# Refining a minibinder against a DUF982 protein

The starting design was a 66-residue helical minibinder directed at a DUF982 domain-containing protein from an unclassified Tianweitania.

Target sequence, possibly one domain of the protein: MITTDAFYIPVPLPTGPDTKRDIRTLSEMHEFLSGWPCVRVSPSYEAARRTCSAARAGRLSVEQARRALLTFAQSADFLGYKHPAMPRTGQQ

Starting binder: PSKDEIMADLVSTIFDLVDESDGEPDKIRSNKEAKKTLRELRKLVDPDDKEYKAVFDIFSDIVEGN

Folding the sequences together gives this model.
Amino acid sequence: MITTDAFYIPVPLPTGPDTKRDIRTLSEMHEFLSGWPCVRVSPSYEAARRTCSAARAGRLSVEQARRALLTFAQSADFLGYKHPAMPRTGQQ
Amino acid sequence: PSKDEIMADLVSTIFDLVDESDGEPDKIRSNKEAKKTLRELRKLVDPDDKEYKAVFDIFSDIVEGN
Repeated sequence: MITTDAFYIPVPLPTGPDTKRDIRTLSEMHEFLSGWPCVRVSPSYEAARRTCSAARAGRLSVEQARRALLTFAQSADFLGYKHPAMPRTGQQ
Repeated sequence: PSKDEIMADLVSTIFDLVDESDGEPDKIRSNKEAKKTLRELRKLVDPDDKEYKAVFDIFSDIVEGN
């Protein structure tokens, strides 16, 4: 069963060199962060990931998680720069 | 300890307090340890370091309820 809280405003994130996605729910935020290719030693990533987990557990608000995701994305220049070179697809 | 290790410890401390709050945001906002942790994080933030600024902004929102 998929039960997620929706963000008040979707977060538009680049998901790679080819696309942007609107992240609309805690579940989508969780999936996005779980697939992030540099999951080690990034304090901003850990803060965003842990904020999402806390919101999914009801310990923080969904809006707090949304703002954390937006802050993380802005700090990593994702809104206008290509993603690190670890595409999930695109073998040519 | 390195600056990154100090940051990781501060992140861990804040989220341990969040876990202990169990959905009661006023516990976090009134928690003296949470306020102290945010104050220590602020000392480490360099305005030109986007990663540390992002961590501070996220925690400021959690602790101060923005």

The binder sat against the target mainly through helices 1 and 4. From helix 1, Met7 rested on target Pro43, Phe15 covered Ala47, Arg50 and Thr51, Val18 met Leu60, and Asp19 formed a salt bridge with Arg59. From helix 4, Val55, Ile58, Phe59 and Ile62 supplied nonpolar contacts, while Asp61 paired with target Arg67. The binder's loop residue Glu51 hydrogen-bonded to target Ser42 and the Ser44 backbone.

All structures and binding effects described here were computed by a predictive model, not measured.

## 1. Positions 15 and 61

With glutamine in place of Phe15 and serine in place of Asp61, the design underperformed badly in silico. No reliable complex emerged. Losing the ring over target Ala47, Arg50 and Thr51, the salt bridge to Arg67, or both could have been responsible.

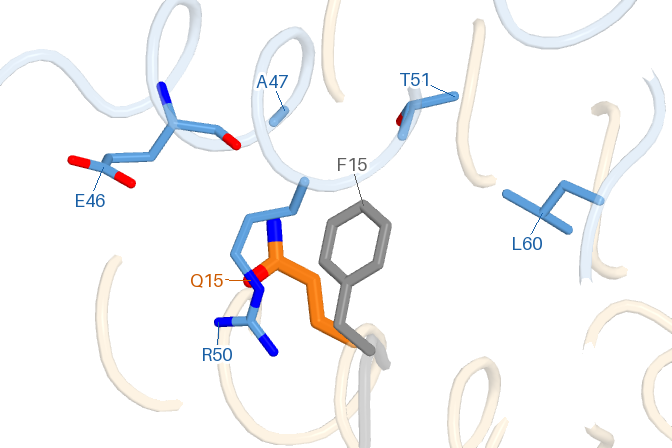
Glutamine in place of Phe15, overlaid on the earlier pose near target Ala47, Arg50 and Thr51, with the old side chain gray, the new one orange and target residues blue. Only one of the repeated predictions is pictured each time, with dashes for its possible hydrogen bonds; some don't hold up in repeat predictions, and the text doesn't count them.

## 2. Positions 51 and 54

Serine in place of both Glu51 and Ala54 had an essentially neutral predicted effect, and the current lead stayed. Ser51 gave up the hydrogen bonds to target Ser42 and Ser44, suggesting that they were dispensable. Ser54, like alanine, only grazed the target.

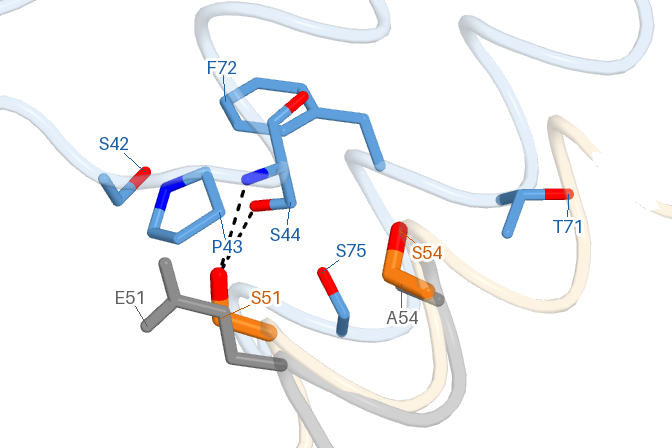
Serines in place of Glu51 and Ala54, beside target Ser42, Ser44, Thr71 and Ser75.

## 3. Positions 18 and 58

The predicted effect of phenylalanine in place of Val18 and serine in place of Ile58 was negative. Phe18 kept target Leu60 and added Arg59, but Ser58 lost isoleucine's packing against Ala47, Ala68 and Thr71. A small polar side chain probably covered that patch poorly.

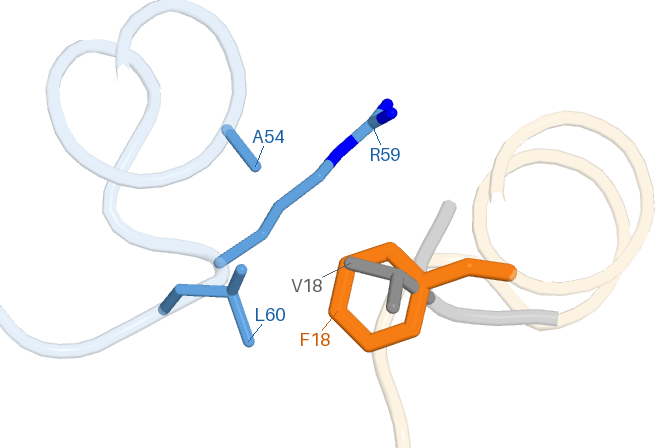
Phenylalanine in place of Val18, near target Arg59 and Leu60.

## 4. Positions 16, 19, 51 and 54

This design had proline in place of both Asp16 and Ala54, leucine in place of Asp19 and aspartate in place of Glu51. It underperformed severely in silico, yielding no dependable binding mode. Leucine could not preserve the salt bridge to target Arg59, and the prolines, lacking backbone amide hydrogens, may have disrupted both contacting helices.

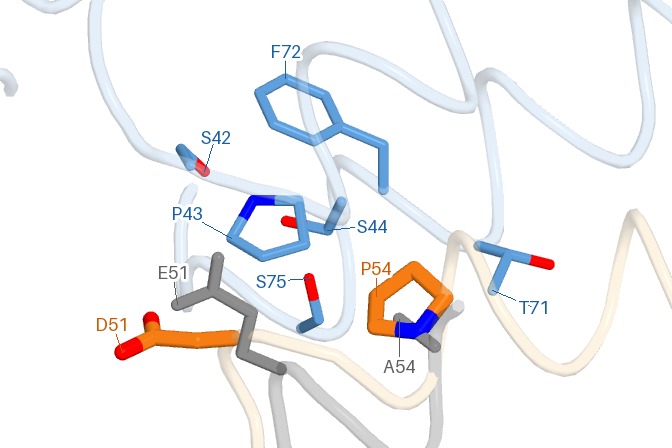
Aspartate in place of Glu51 and proline in place of Ala54, overlaid on the earlier pose near target Ser42, Ser44 and Thr71.

## 5. Positions 22 and 51

Serine in place of Asp22 and tyrosine in place of Glu51 had a strongly negative predicted effect. The binder's placement became uncertain. Asp22 had only brushed target Arg59, though its charge may have mattered. Since serine had been tolerated at binder position 51, tyrosine's bulk was another suspect.

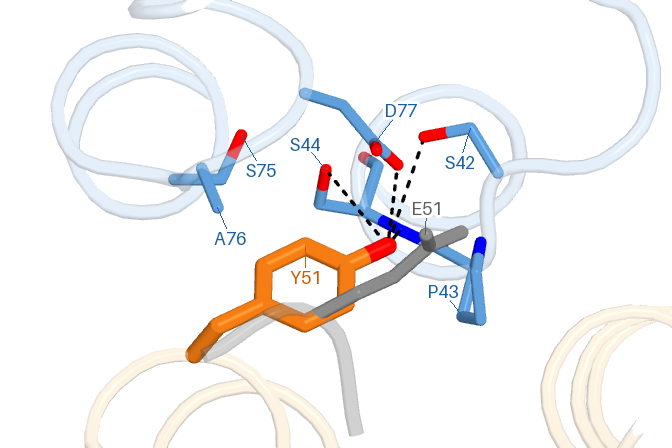
Tyrosine in place of Glu51, near target Ser42, Ser44 and Ser75.

## 6. Positions 55 and 58

Carrying leucine in place of Val55 and arginine in place of Ile58, the next design underperformed by a wide margin in silico and found no convincing pose. Leucine may have crowded target Pro43 and Ser44, while arginine brought a long, charged side chain to a largely nonpolar patch near target Arg67.

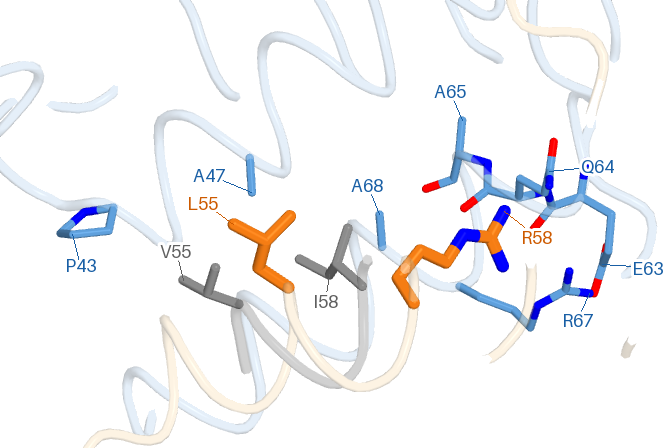
Leucine in place of Val55 and arginine in place of Ile58, overlaid on the earlier pose near target Pro43, Arg67 and Ala68.

## 7. Positions 23 and 62

For leucine in place of both Gly23 and Ile62, the predicted effect was sharply negative. No trustworthy complex was available to explain it. The binder's loop may have needed glycine's backbone freedom, or isoleucine's shape may have fitted target Leu60 better.

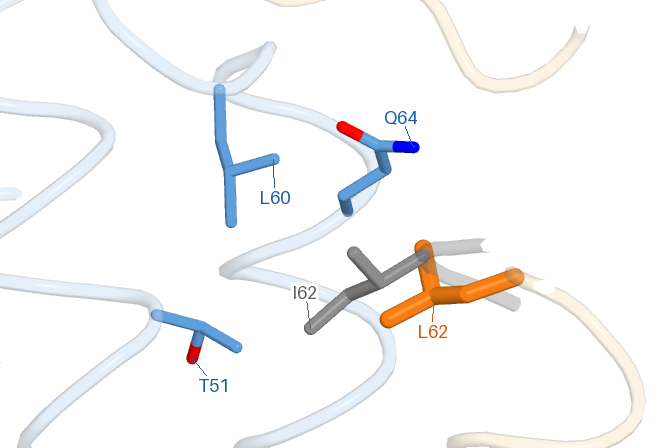
Leucine in place of Ile62, near target Thr51, Leu60 and Gln64.

## 8. Positions 51 and 58

Aspartate in place of Glu51 with methionine in place of Ile58 underperformed the current lead in silico. Asp51 lost the hydrogen bonds and only skimmed target Ser75, while Met58 kept Ala47 and Ala68 but lost Thr71. Those bonds had seemed expendable in design 2, which cast some suspicion on methionine's fit.

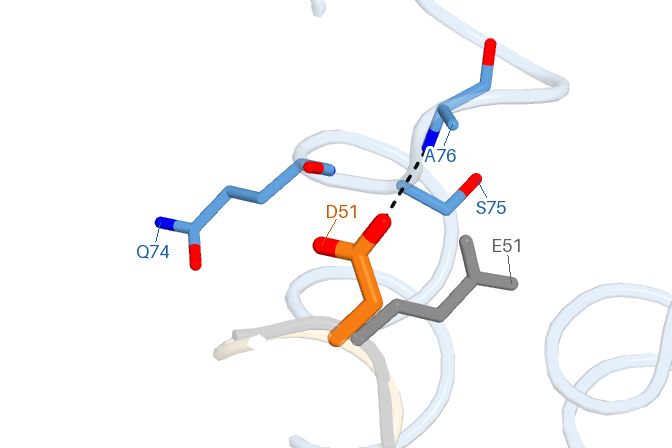
Aspartate in place of Glu51 near target Gln74, Ser75 and Ala76, with the old binder overlaid on the new pose.

## 9. Positions 12 and 59

With aspartate in place of Ser12 and alanine in place of Phe59, the predicted effect was positive, and this design became the current lead. Serine had scarcely reached target Arg50, whereas Asp12 formed a salt bridge with it. Ala59 gave up the ring's contact with target Ala47. The new charge pair plausibly helped, although neither change was tested alone.

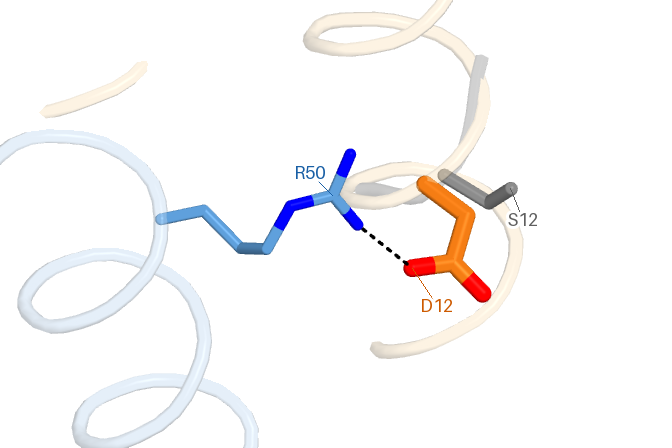
Aspartate in place of Ser12, beside target Arg50.

## 10. Positions 15 and 50

Methionine in place of Phe15 and proline in place of Lys50 performed on a par with the current lead in silico and were not kept. Met15 still lay against target Arg50 but lost Thr51, and Pro50 met target Phe78 as lysine had. An aromatic ring at binder position 15 appeared unnecessary.

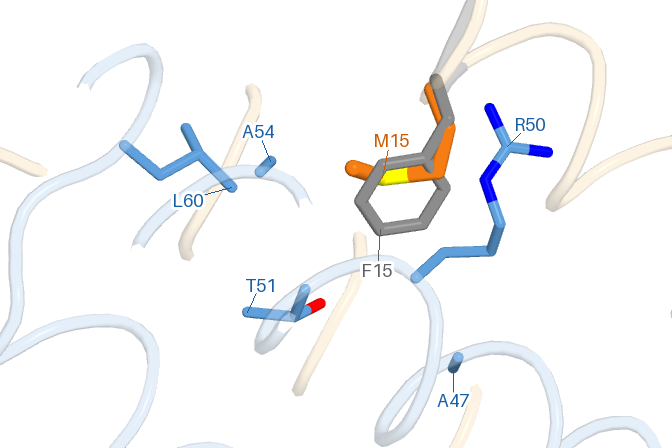
Methionine in place of Phe15, near target Arg50, Thr51 and Leu60.

## 11. Positions 54 and 62

Histidine in place of Ala54 and glutamine in place of Ile62 produced a large negative predicted effect. His54 gained packing on target Thr71, binder Glu51 reached Ser75, and Gln62 still met Leu60, but binder Val18 lost Leu60. Histidine may have shifted the binder, or a polar amide may have suited the leucine surface poorly.

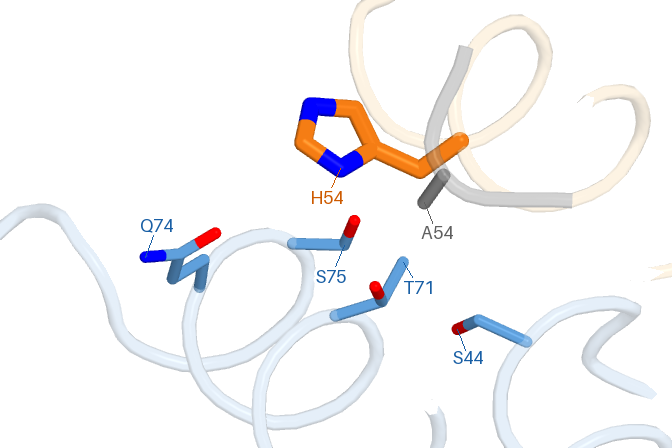
Histidine in place of Ala54, near target Ser44, Thr71 and Ser75.

## 12. Positions 8, 15, 51 and 55

Leucine in place of Ala8, alanine in place of Phe15, tyrosine in place of Glu51 and methionine in place of Val55 together underperformed heavily in silico. The model could not settle on a complex. Alanine would have uncovered target Arg50 and Thr51, while the three larger side chains may have crowded the region around Pro43.

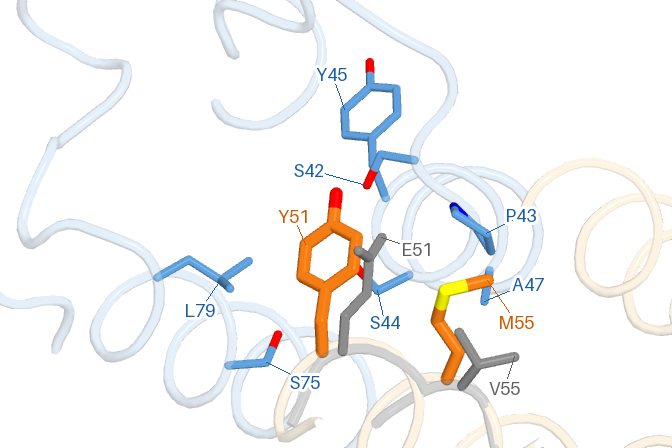
Tyrosine in place of Glu51 and methionine in place of Val55, overlaid on the earlier pose near target Ser42, Pro43 and Ser44.

## 13. Positions 15 and 54

The design with methionine in place of Phe15 and glycine in place of Ala54 outperformed the current lead in silico and replaced it. Met15 spanned target Arg50, Thr51 and now Leu60, while Gly54 only grazed Thr71. Binder Ala8 and Asp12 gained contact with target Glu46, and Glu51 with Ser75, although Ile58 lost Ala47. Since methionine had brought no gain alongside Pro50, glycine may have let the binder settle differently.

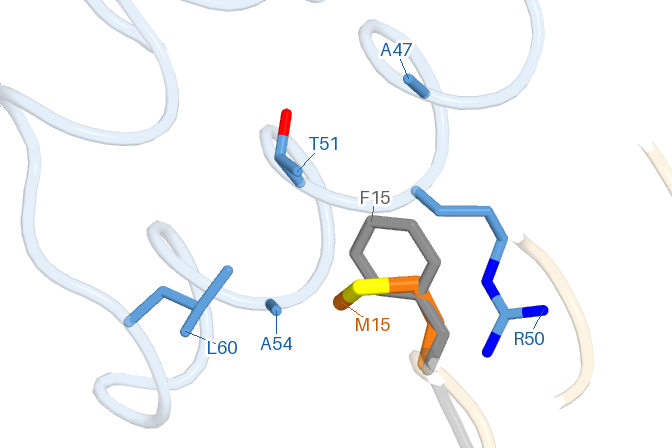
Methionine in place of Phe15, among target Ala47, Arg50, Thr51 and Leu60.

## 14. Positions 19 and 58

Glutamate in place of Asp19 and methionine in place of Ile58 had a negative predicted effect. Asp19 had by then bridged target Arg50 and Arg59, but Glu19 held only Arg50. Met58 traded target Ala68 and Thr71 for Thr51, and the Glu46 contacts disappeared. As in design 8, methionine seemed a poor match for isoleucine's patch.

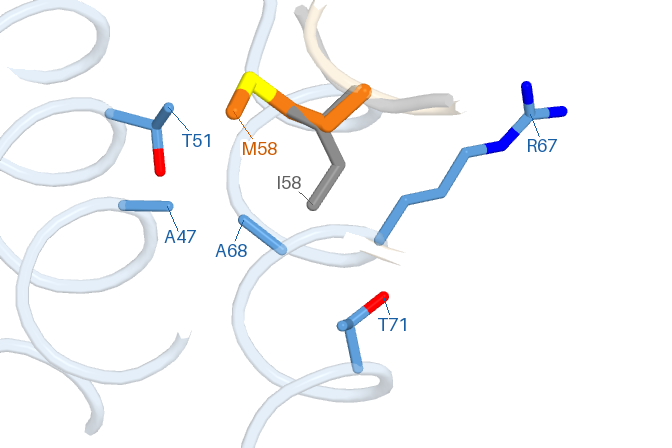
Methionine in place of Ile58, near target Thr51, Ala68 and Thr71.

## 15. Positions 19, 50, 58 and 61

Glutamate in place of Asp19, proline in place of Lys50, valine in place of Ile58 and asparagine in place of Asp61 outperformed in silico, so all four entered the current lead. Val58 kept target Ala68 but not Thr71. Asn61 retained the hydrogen bond to target Gln64 and lay against Arg67 without a salt bridge. Glu19 lost its salt bridges, Pro50 made no lasting contact, and both the packing on target Glu46 and the bond to Ser42 vanished. These contacts did not explain the gain.

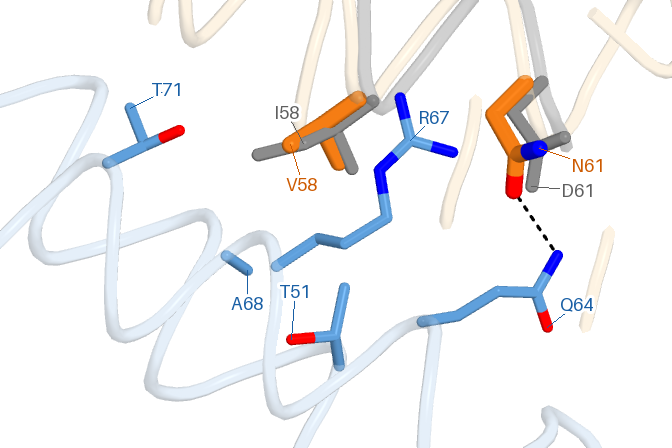
Valine in place of Ile58 and asparagine in place of Asp61, near target Gln64, Arg67 and Ala68.

## 16. Positions 15 and 61

With leucine in place of Met15 and aspartate in place of Asn61, the predicted effect was strongly negative. Leu15 kept target Arg50 but lost Thr51 and Leu60, perhaps for lack of reach. Asp61 only brushed Gln64 and Arg67, without recovering its earlier salt bridge. Binder Glu51 regained target Ser75, evidently too little to compensate.

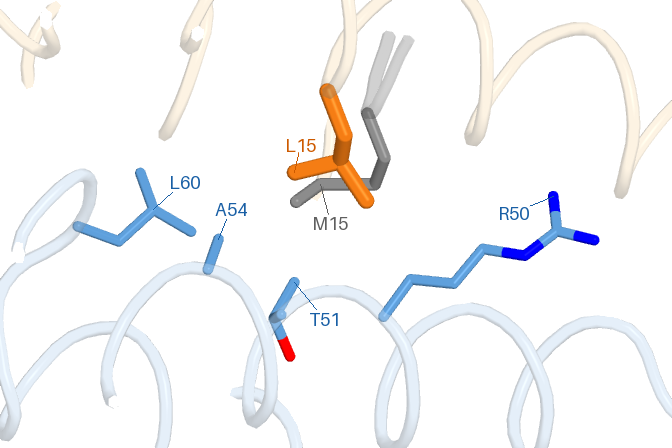
Leucine in place of Met15, near target Arg50, Thr51 and Leu60.

## What the predictions favor

Design 15 was the best overall, far outperforming the start in silico with a confidently modelled interface. It carried Asp12, Met15, Glu19, Pro50, Gly54, Val58, Ala59 and Asn61.

Final binder: PSKDEIMADLVDTIMDLVEESDGEPDKIRSNKEAKKTLRELRKLVDPDDPEYKGVFDVASNIVEGN

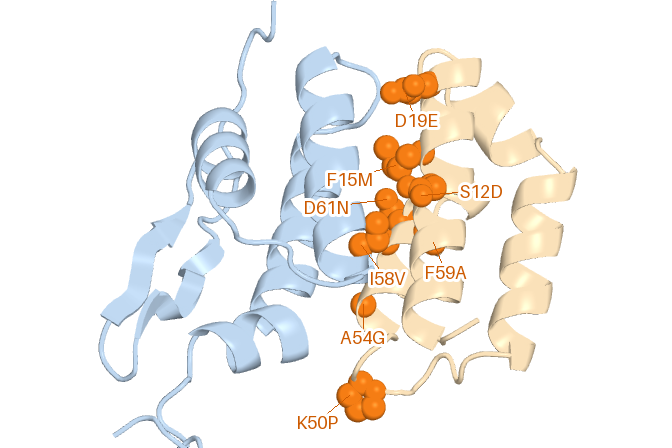
The final complex, with the target pale blue, the binder pale orange and side chains differing from the start as orange spheres.

The predictions favored acidic residues facing the target's Arg50 and Arg59: binder Asp12 and Asp16 paired with the first, and Asp22 with the second, although Asp12 also sat near the like-charged Glu46. At target Gln64 and Arg67, a neutral hydrogen-bonding Asn61 sufficed.

The predicted nonpolar interface relied on a long side chain at binder position 15, with methionine covering target Arg50, Thr51 and Leu60. Binder Val18 and Ile62 also met Leu60, Met7 and Val55 rested on Pro43, and Val11 lay over Glu46 and Ala47. Position 58 favored a β-branched valine or isoleucine against target Ala68, and position 54 a very small residue.

Because changes always came in groups, the warnings remain tentative. The predictions disfavored helical prolines, bulk at binder positions 51, 54 and 55, glutamine, alanine or leucine at 15, serine, arginine or methionine at 58, and replacing Ile62 with leucine or glutamine.